The target is a PTS EIIA type-4 domain-containing protein from Megamonas. Its site is a partly hydrophobic helical surface, bordered by loops and by polar and acidic side chains.

Target sequence: MNKFFIKMQNIYGGCKMKFLLITHGNLAEGLLHSAKMLIGELKEVDFISFKETMGNEDLELLITNYINDNQSKELLIFTDILGGTPFNLSTLAAFEKNNIAILYGINLPTFIECYMNKDILTLDKMKKHILENASQTIGISDL

The starting design is an 80-residue minibinder: SAELLARLRRLVDRSIALHRAQGPRATGAQRRELLDSLDVLERFYERVRAAAGLVDDAEGREFRADLREHRQDVRDVLAQ

Predicted complex (target, then binder):
């Protein structure tokens, strides 16, 4: 009963959220490896490595295709650097699309927190949650 | 719309400010990525302005002039 009822609600209330990590070099892949050590297998999570051999057009096409392939889902895109190529191209590709949010400054605790809430929060609530907790993910030891 | 253009302008300004804060320590790769990013942002800014019917106004000319100046500064350093 509960599984069937939840399934029926999700058909009309929203699709599962997908995560896409886009970073310079191997940062996304390494972050996901570390996350798997802590919380096990990850579902509905993909990554794109922006490599030195790629042009803007190559990355733009990969992002655009990914968005087009996932139009029926909420999408959270994680990027490394504000104003970097992954961030700028993702932001522009998501222009006027209300099912997509772009995060910059990804770190491991933020990713894990988002993943643990991925099936609980809507995209709008996830954005608020990220902003409320961002300042707690980087600190200096007071010991 | 005017709000979207203001957000885009702030993003461009912040990108330039981050690069300037690195100053002489910025690498050639970081400078080349900045140039590519500015090209992408300008293309999108112009598309949004065209959709809003904004052509050859003072704000658009200031934006283009600011971008041209910063691009030239970056190119001059890369040519050294």

On the binder's first helix, Leu4 rests against target Phe95, Leu11 against Phe87, and Arg14 and Leu18 against Leu82. On its second helix, Glu33 hydrogen-bonds to target His24 and Thr85, Arg43 pairs with Glu60, and Phe44 covers Leu92 and Phe95. All structures and effects on binding described here are computed rather than measured. Each variant edits the best binder so far, called the baseline.

L4D/E33L/R43Y is predicted to bind more weakly than the starting design. It cannot be placed reliably, so its contacts are unknown. The edits remove the leucine on target Phe95, the carboxylate at His24 and Thr85, and the charge facing Glu60, and any of these could be responsible.

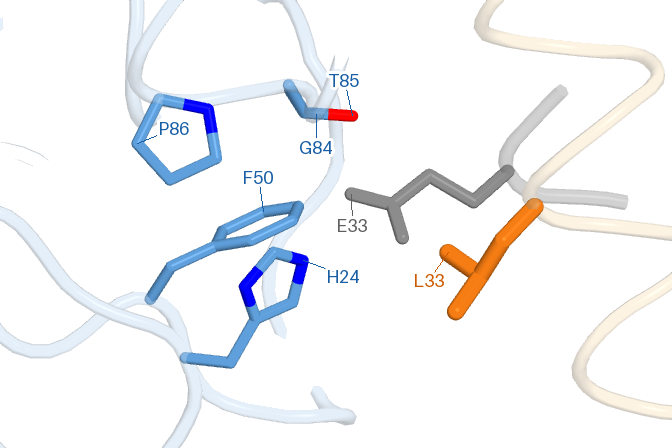
E33L, overlaid on the earlier pose near target His24 and Thr85, with the old side chain gray, the new one orange and target residues blue. These views use one predicted model apiece and draw its polar contacts as dashes; the discussion ignores those that don't recur across predictions.

V40S strengthens the modelled interaction and becomes the baseline. Valine on the second helix lay against target Leu89, whereas serine only grazes Asn56, Leu89 and Leu92. Binder Val48 leaves target Phe95, but binder Leu8 reaches it, Leu11 adds target Thr91, and Ser15 hydrogen-bonds to target Asn88. The smaller side chain may let the first helix settle closer.

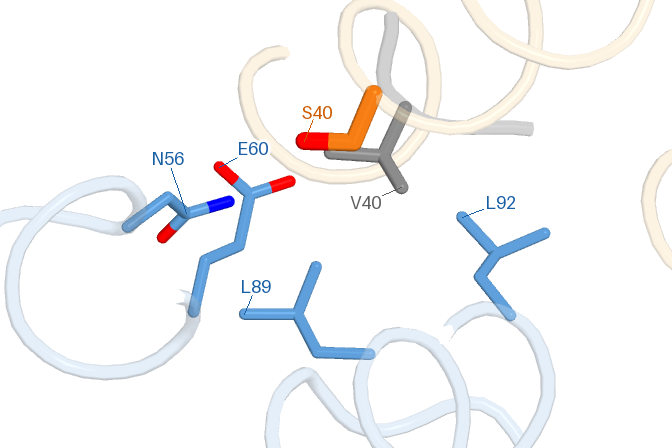
V40S beside target Asn56, Glu60, Leu89 and Leu92.

R14G is expected to hurt binding. Arginine leaned on target Leu82, while glycine hardly reaches Leu82 or Gly83. Binder Leu18 shifts from target Leu82 to Ile81, and binder Leu4 loses target Glu96. A new hydrogen bond from binder Ser15 to the target's Gly83 backbone apparently does not compensate.

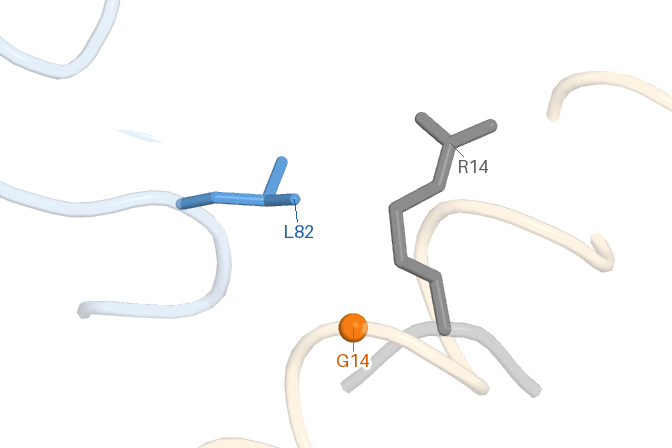
R14G next to target Leu82.

L11I is expected to reduce affinity. Leucine spanned target Phe87 and Thr91, but isoleucine keeps only Phe87, and binder Leu8 comes off target Phe95. The isomers are equal in size, so branching next to the backbone is the likely problem.

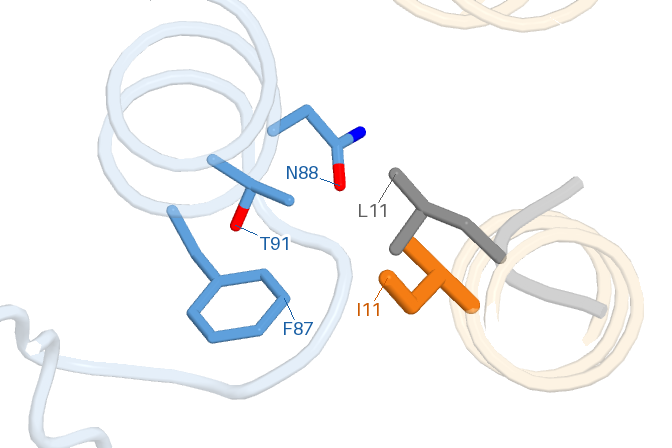
L11I with target Phe87, Asn88 and Thr91.

F44Y leaves predicted binding about the same and is not kept. Tyrosine still lies against target Leu92 but gives up Phe95, suggesting that Leu92 is the more important partner for this ring.

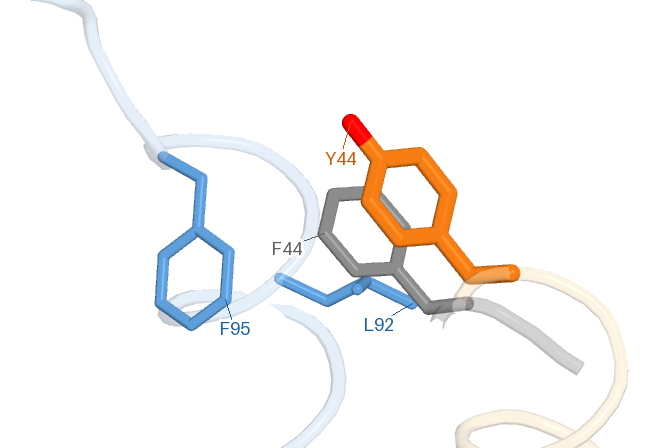
F44Y facing target Leu92 and Phe95.

With F44L, the modelled interaction gets weaker. No dependable binding arrangement emerges to show what replaces the ring's contacts with target Leu92 and Phe95. Since tyrosine is tolerated, this position probably needs a broad aromatic surface that leucine cannot supply.

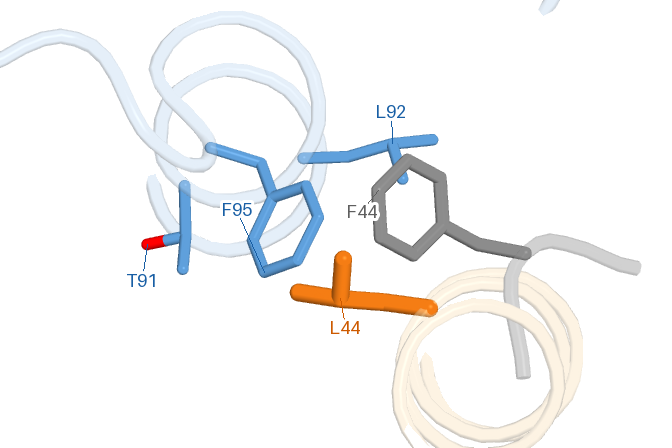
F44L alongside target Thr91, Leu92 and Phe95.

L11I/E33D/S40A is predicted to bind more weakly, and its placement is uncertain. Aspartate shortens the reach toward target His24 and Thr85, and alanine removes the hydroxyl near Asn56. L11I is already unfavorable alone, so this says little about the other edits.

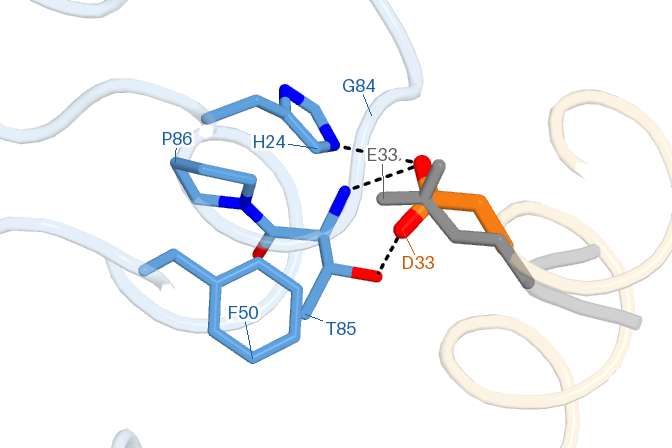
E33D near target His24, Phe50 and Thr85.

L11V is expected to lower affinity. Where leucine sat against target Phe87 and Thr91, valine merely brushes Asn88 and Thr91. It shares isoleucine's early branch and is shorter, which supports the idea that this position needs reach.

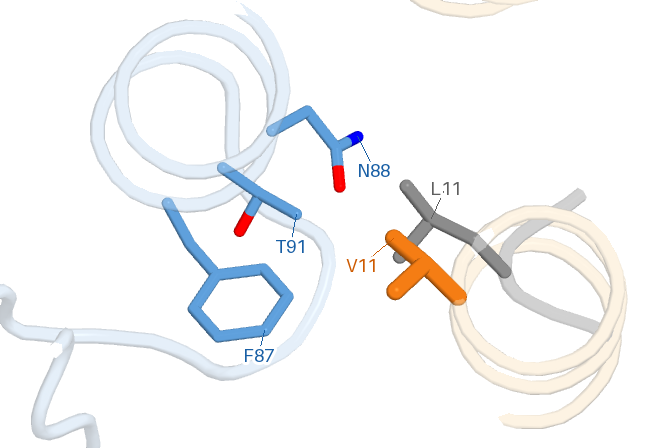
L11V beside target Phe87, Asn88 and Thr91.

L11H makes little difference to predicted binding, so leucine stays. Histidine preserves the contacts with target Phe87 and Thr91 and hydrogen-bonds to Asn88, while binder Ser15 loses its own bond to that asparagine. Like leucine, histidine branches farther from the backbone, so shape may matter more here than hydrophobicity.

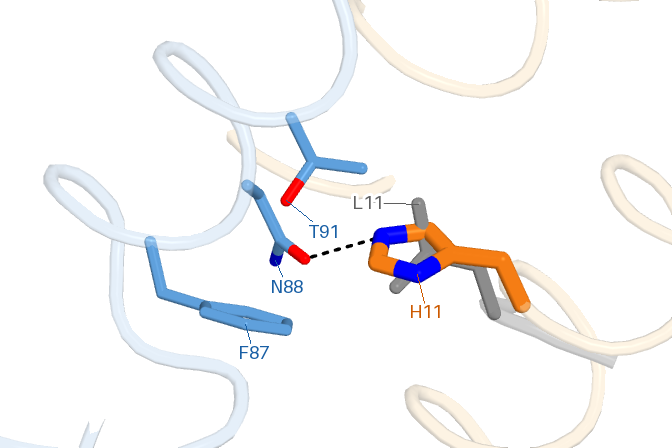
L11H among target Phe87, Asn88 and Thr91.

E33Q is predicted to bind about as well as the baseline and is not carried forward. Glutamate's hydrogen bonds to target His24 and Thr85 disappear, and the neutral amide only skims His24 and Glu52. The binder also sits differently, so the tie does not show that glutamine can do glutamate's job.

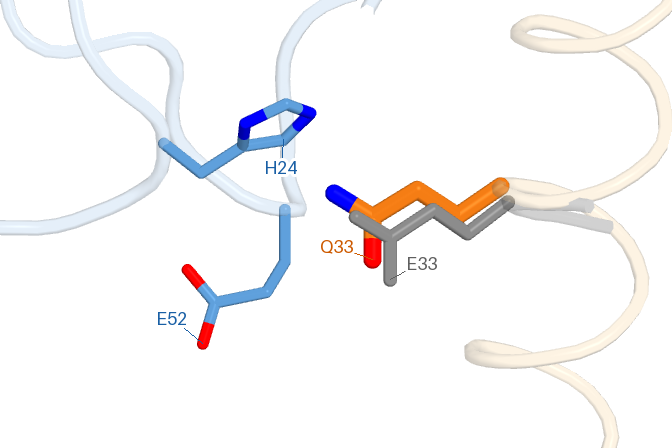
E33Q near target His24 and Glu52, with the old binder overlaid on the new pose.

R7L is predicted to bind more tightly and joins V40S in the baseline. Arginine on the first helix had no lasting contact, whereas leucine nestles against target Thr91, Leu92 and Phe95. Covering this largely nonpolar patch plausibly outweighs the costs: binder Leu8 and Phe44 lose target Phe95, and binder Glu3 approaches the like-charged target Glu96.

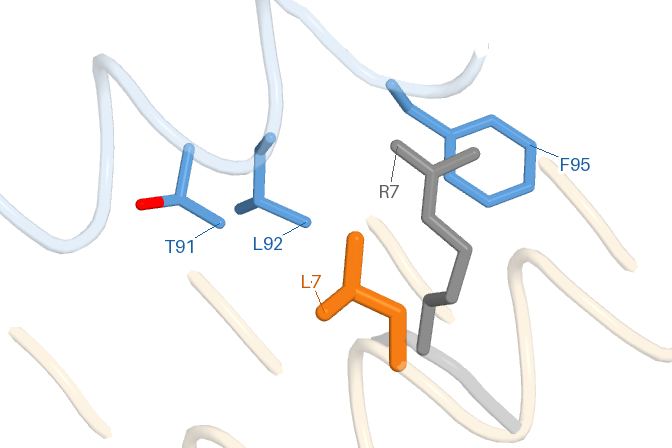
R7L with target Thr91, Leu92 and Phe95, the old binder overlaid on the new pose.

L7F weakens the modelled interaction. Phenylalanine retains target Thr91 but loses Leu92 and Phe95, and the salt bridge between binder Arg47 and target Glu60 breaks. The larger, rigid ring seems to fit this patch less well than leucine.

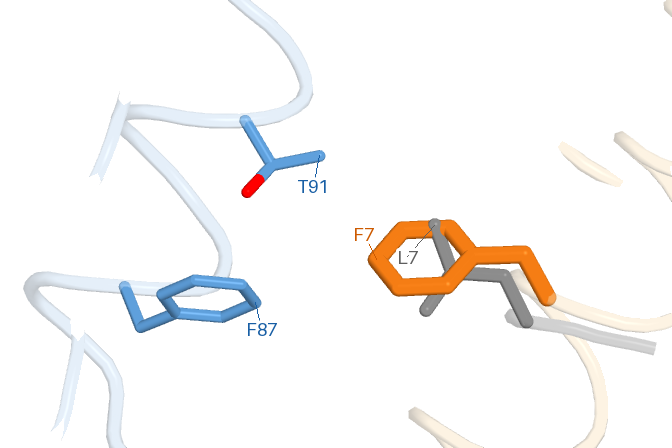
L7F near target Phe87 and Thr91, with the old binder superimposed on the new pose.

S1D/E33S/R47K is predicted to bind far more weakly, with no trustworthy placement. Binder Ser1 had only a glancing contact with target Phe95, but Glu33 bonded to target His24 and Thr85, and Arg47 paired with target Glu60. Shortening Glu33 is a reasonable suspect, although the edits cannot be separated.

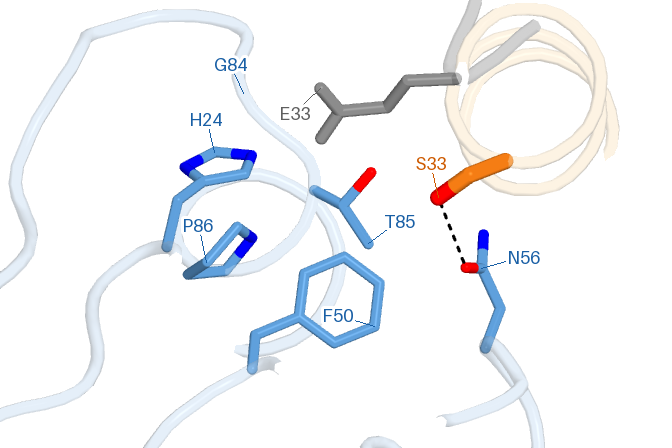
E33S beside target His24, Asn56 and Thr85.

E33Y is expected to reduce affinity sharply. Tyrosine lies against target His24, Ile81 and Gly84 but makes none of glutamate's hydrogen bonds, and binder Ser15 loses its bond to target Asn88. Because glutamine also gives up glutamate's bonds without this penalty, the ring's bulk probably contributes.

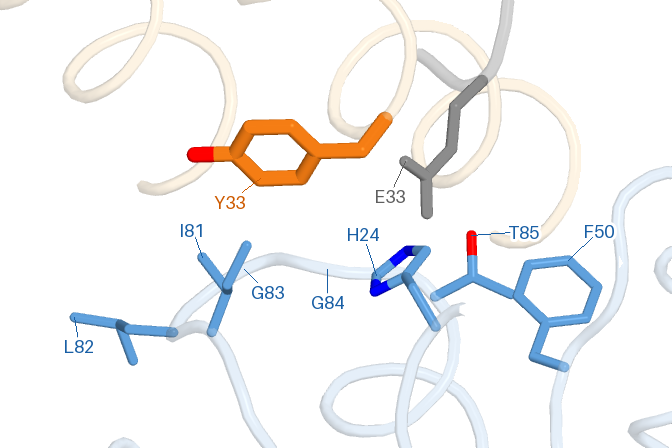
E33Y among target His24, Ile81, Gly84 and Thr85.

With S37D, the modelled interaction gets stronger, and the edit is kept. Serine on the second helix scarcely met target Asn56 and Asn88, while aspartate hydrogen-bonds to both and to Thr85. A carboxylate appears well matched to these amide and hydroxyl donors. The first helix adjusts too: binder Leu11 regains target Phe87, while binder Leu7 and Leu8 leave target Leu92.

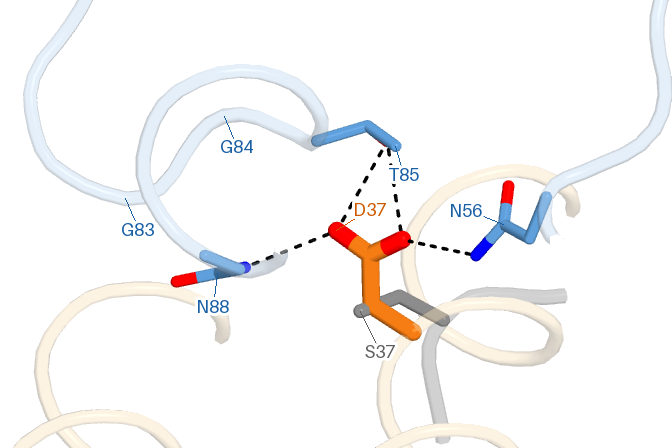
S37D with target Asn56, Thr85 and Asn88.

R14G/L35I/L41I is expected to enhance affinity and becomes the baseline. Gly14 gives up target Leu82, binder position 35 has no stable contact before or after, and Ile41 touches target Leu92 more lightly than leucine did. Binder Arg43 gains a salt bridge to target Glu57, while Glu33 loses its bond to the target's Thr85 backbone. The bridge may help, but the contacts do not clearly explain the gain. No single edit can take credit, and R14G alone was unfavorable in an earlier baseline.

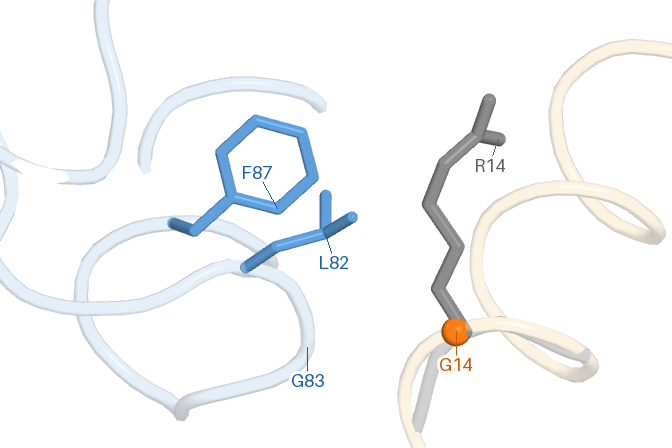
R14G beside target Leu82, Gly83 and Phe87.

The best design overall carries R7L/R14G/L35I/S37D/V40S/L41I. It is predicted to bind far more tightly than the starting design, with a confidently modelled interface.

Final sequence: SAELLALLRRLVDGSIALHRAQGPRATGAQRRELIDDLDSIERFYERVRAAAGLVDDAEGREFRADLREHRQDVRDVLAQ

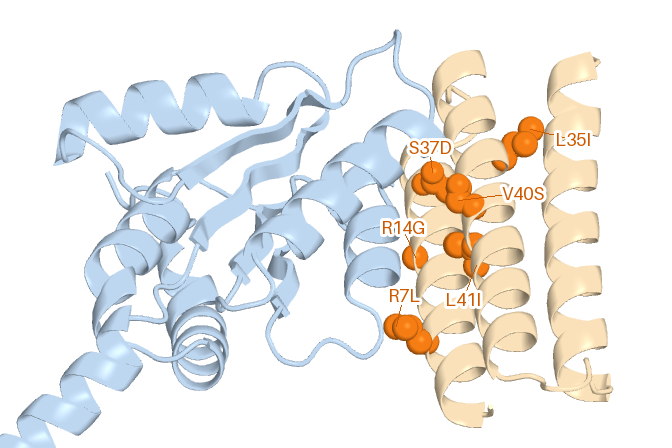
The final complex, with the target pale blue, the binder pale orange and side chains that differ from the start as orange spheres.

The predictions favor a binder that covers the target's hydrophobic patch with well-fitted side chains. Binder Leu4 and Leu7 meet target Phe95, Leu11 spans target Phe87, Thr91 and Leu92, and Leu18 rests on the target loop at Ile81 and Gly83. Position 11 also accepts histidine, and position 44 prefers an aromatic ring over target Leu92.

On the polar side, they favor carboxylates at binder positions 33 and 37: glutamate for target His24 and Thr85, and aspartate for Asn56, Thr85 and Asn88. Serine suits position 40, where it ends up hydrogen-bonded to target Asn56, and binder Ser15 bonds to target Asn88. Binder Arg43 and Arg47 complement the target's acidic Glu57 and Glu60.

The choices to avoid in the binder, as far as these predictions go, are isoleucine or valine at 11, phenylalanine at 7, leucine at 44 and especially tyrosine at 33.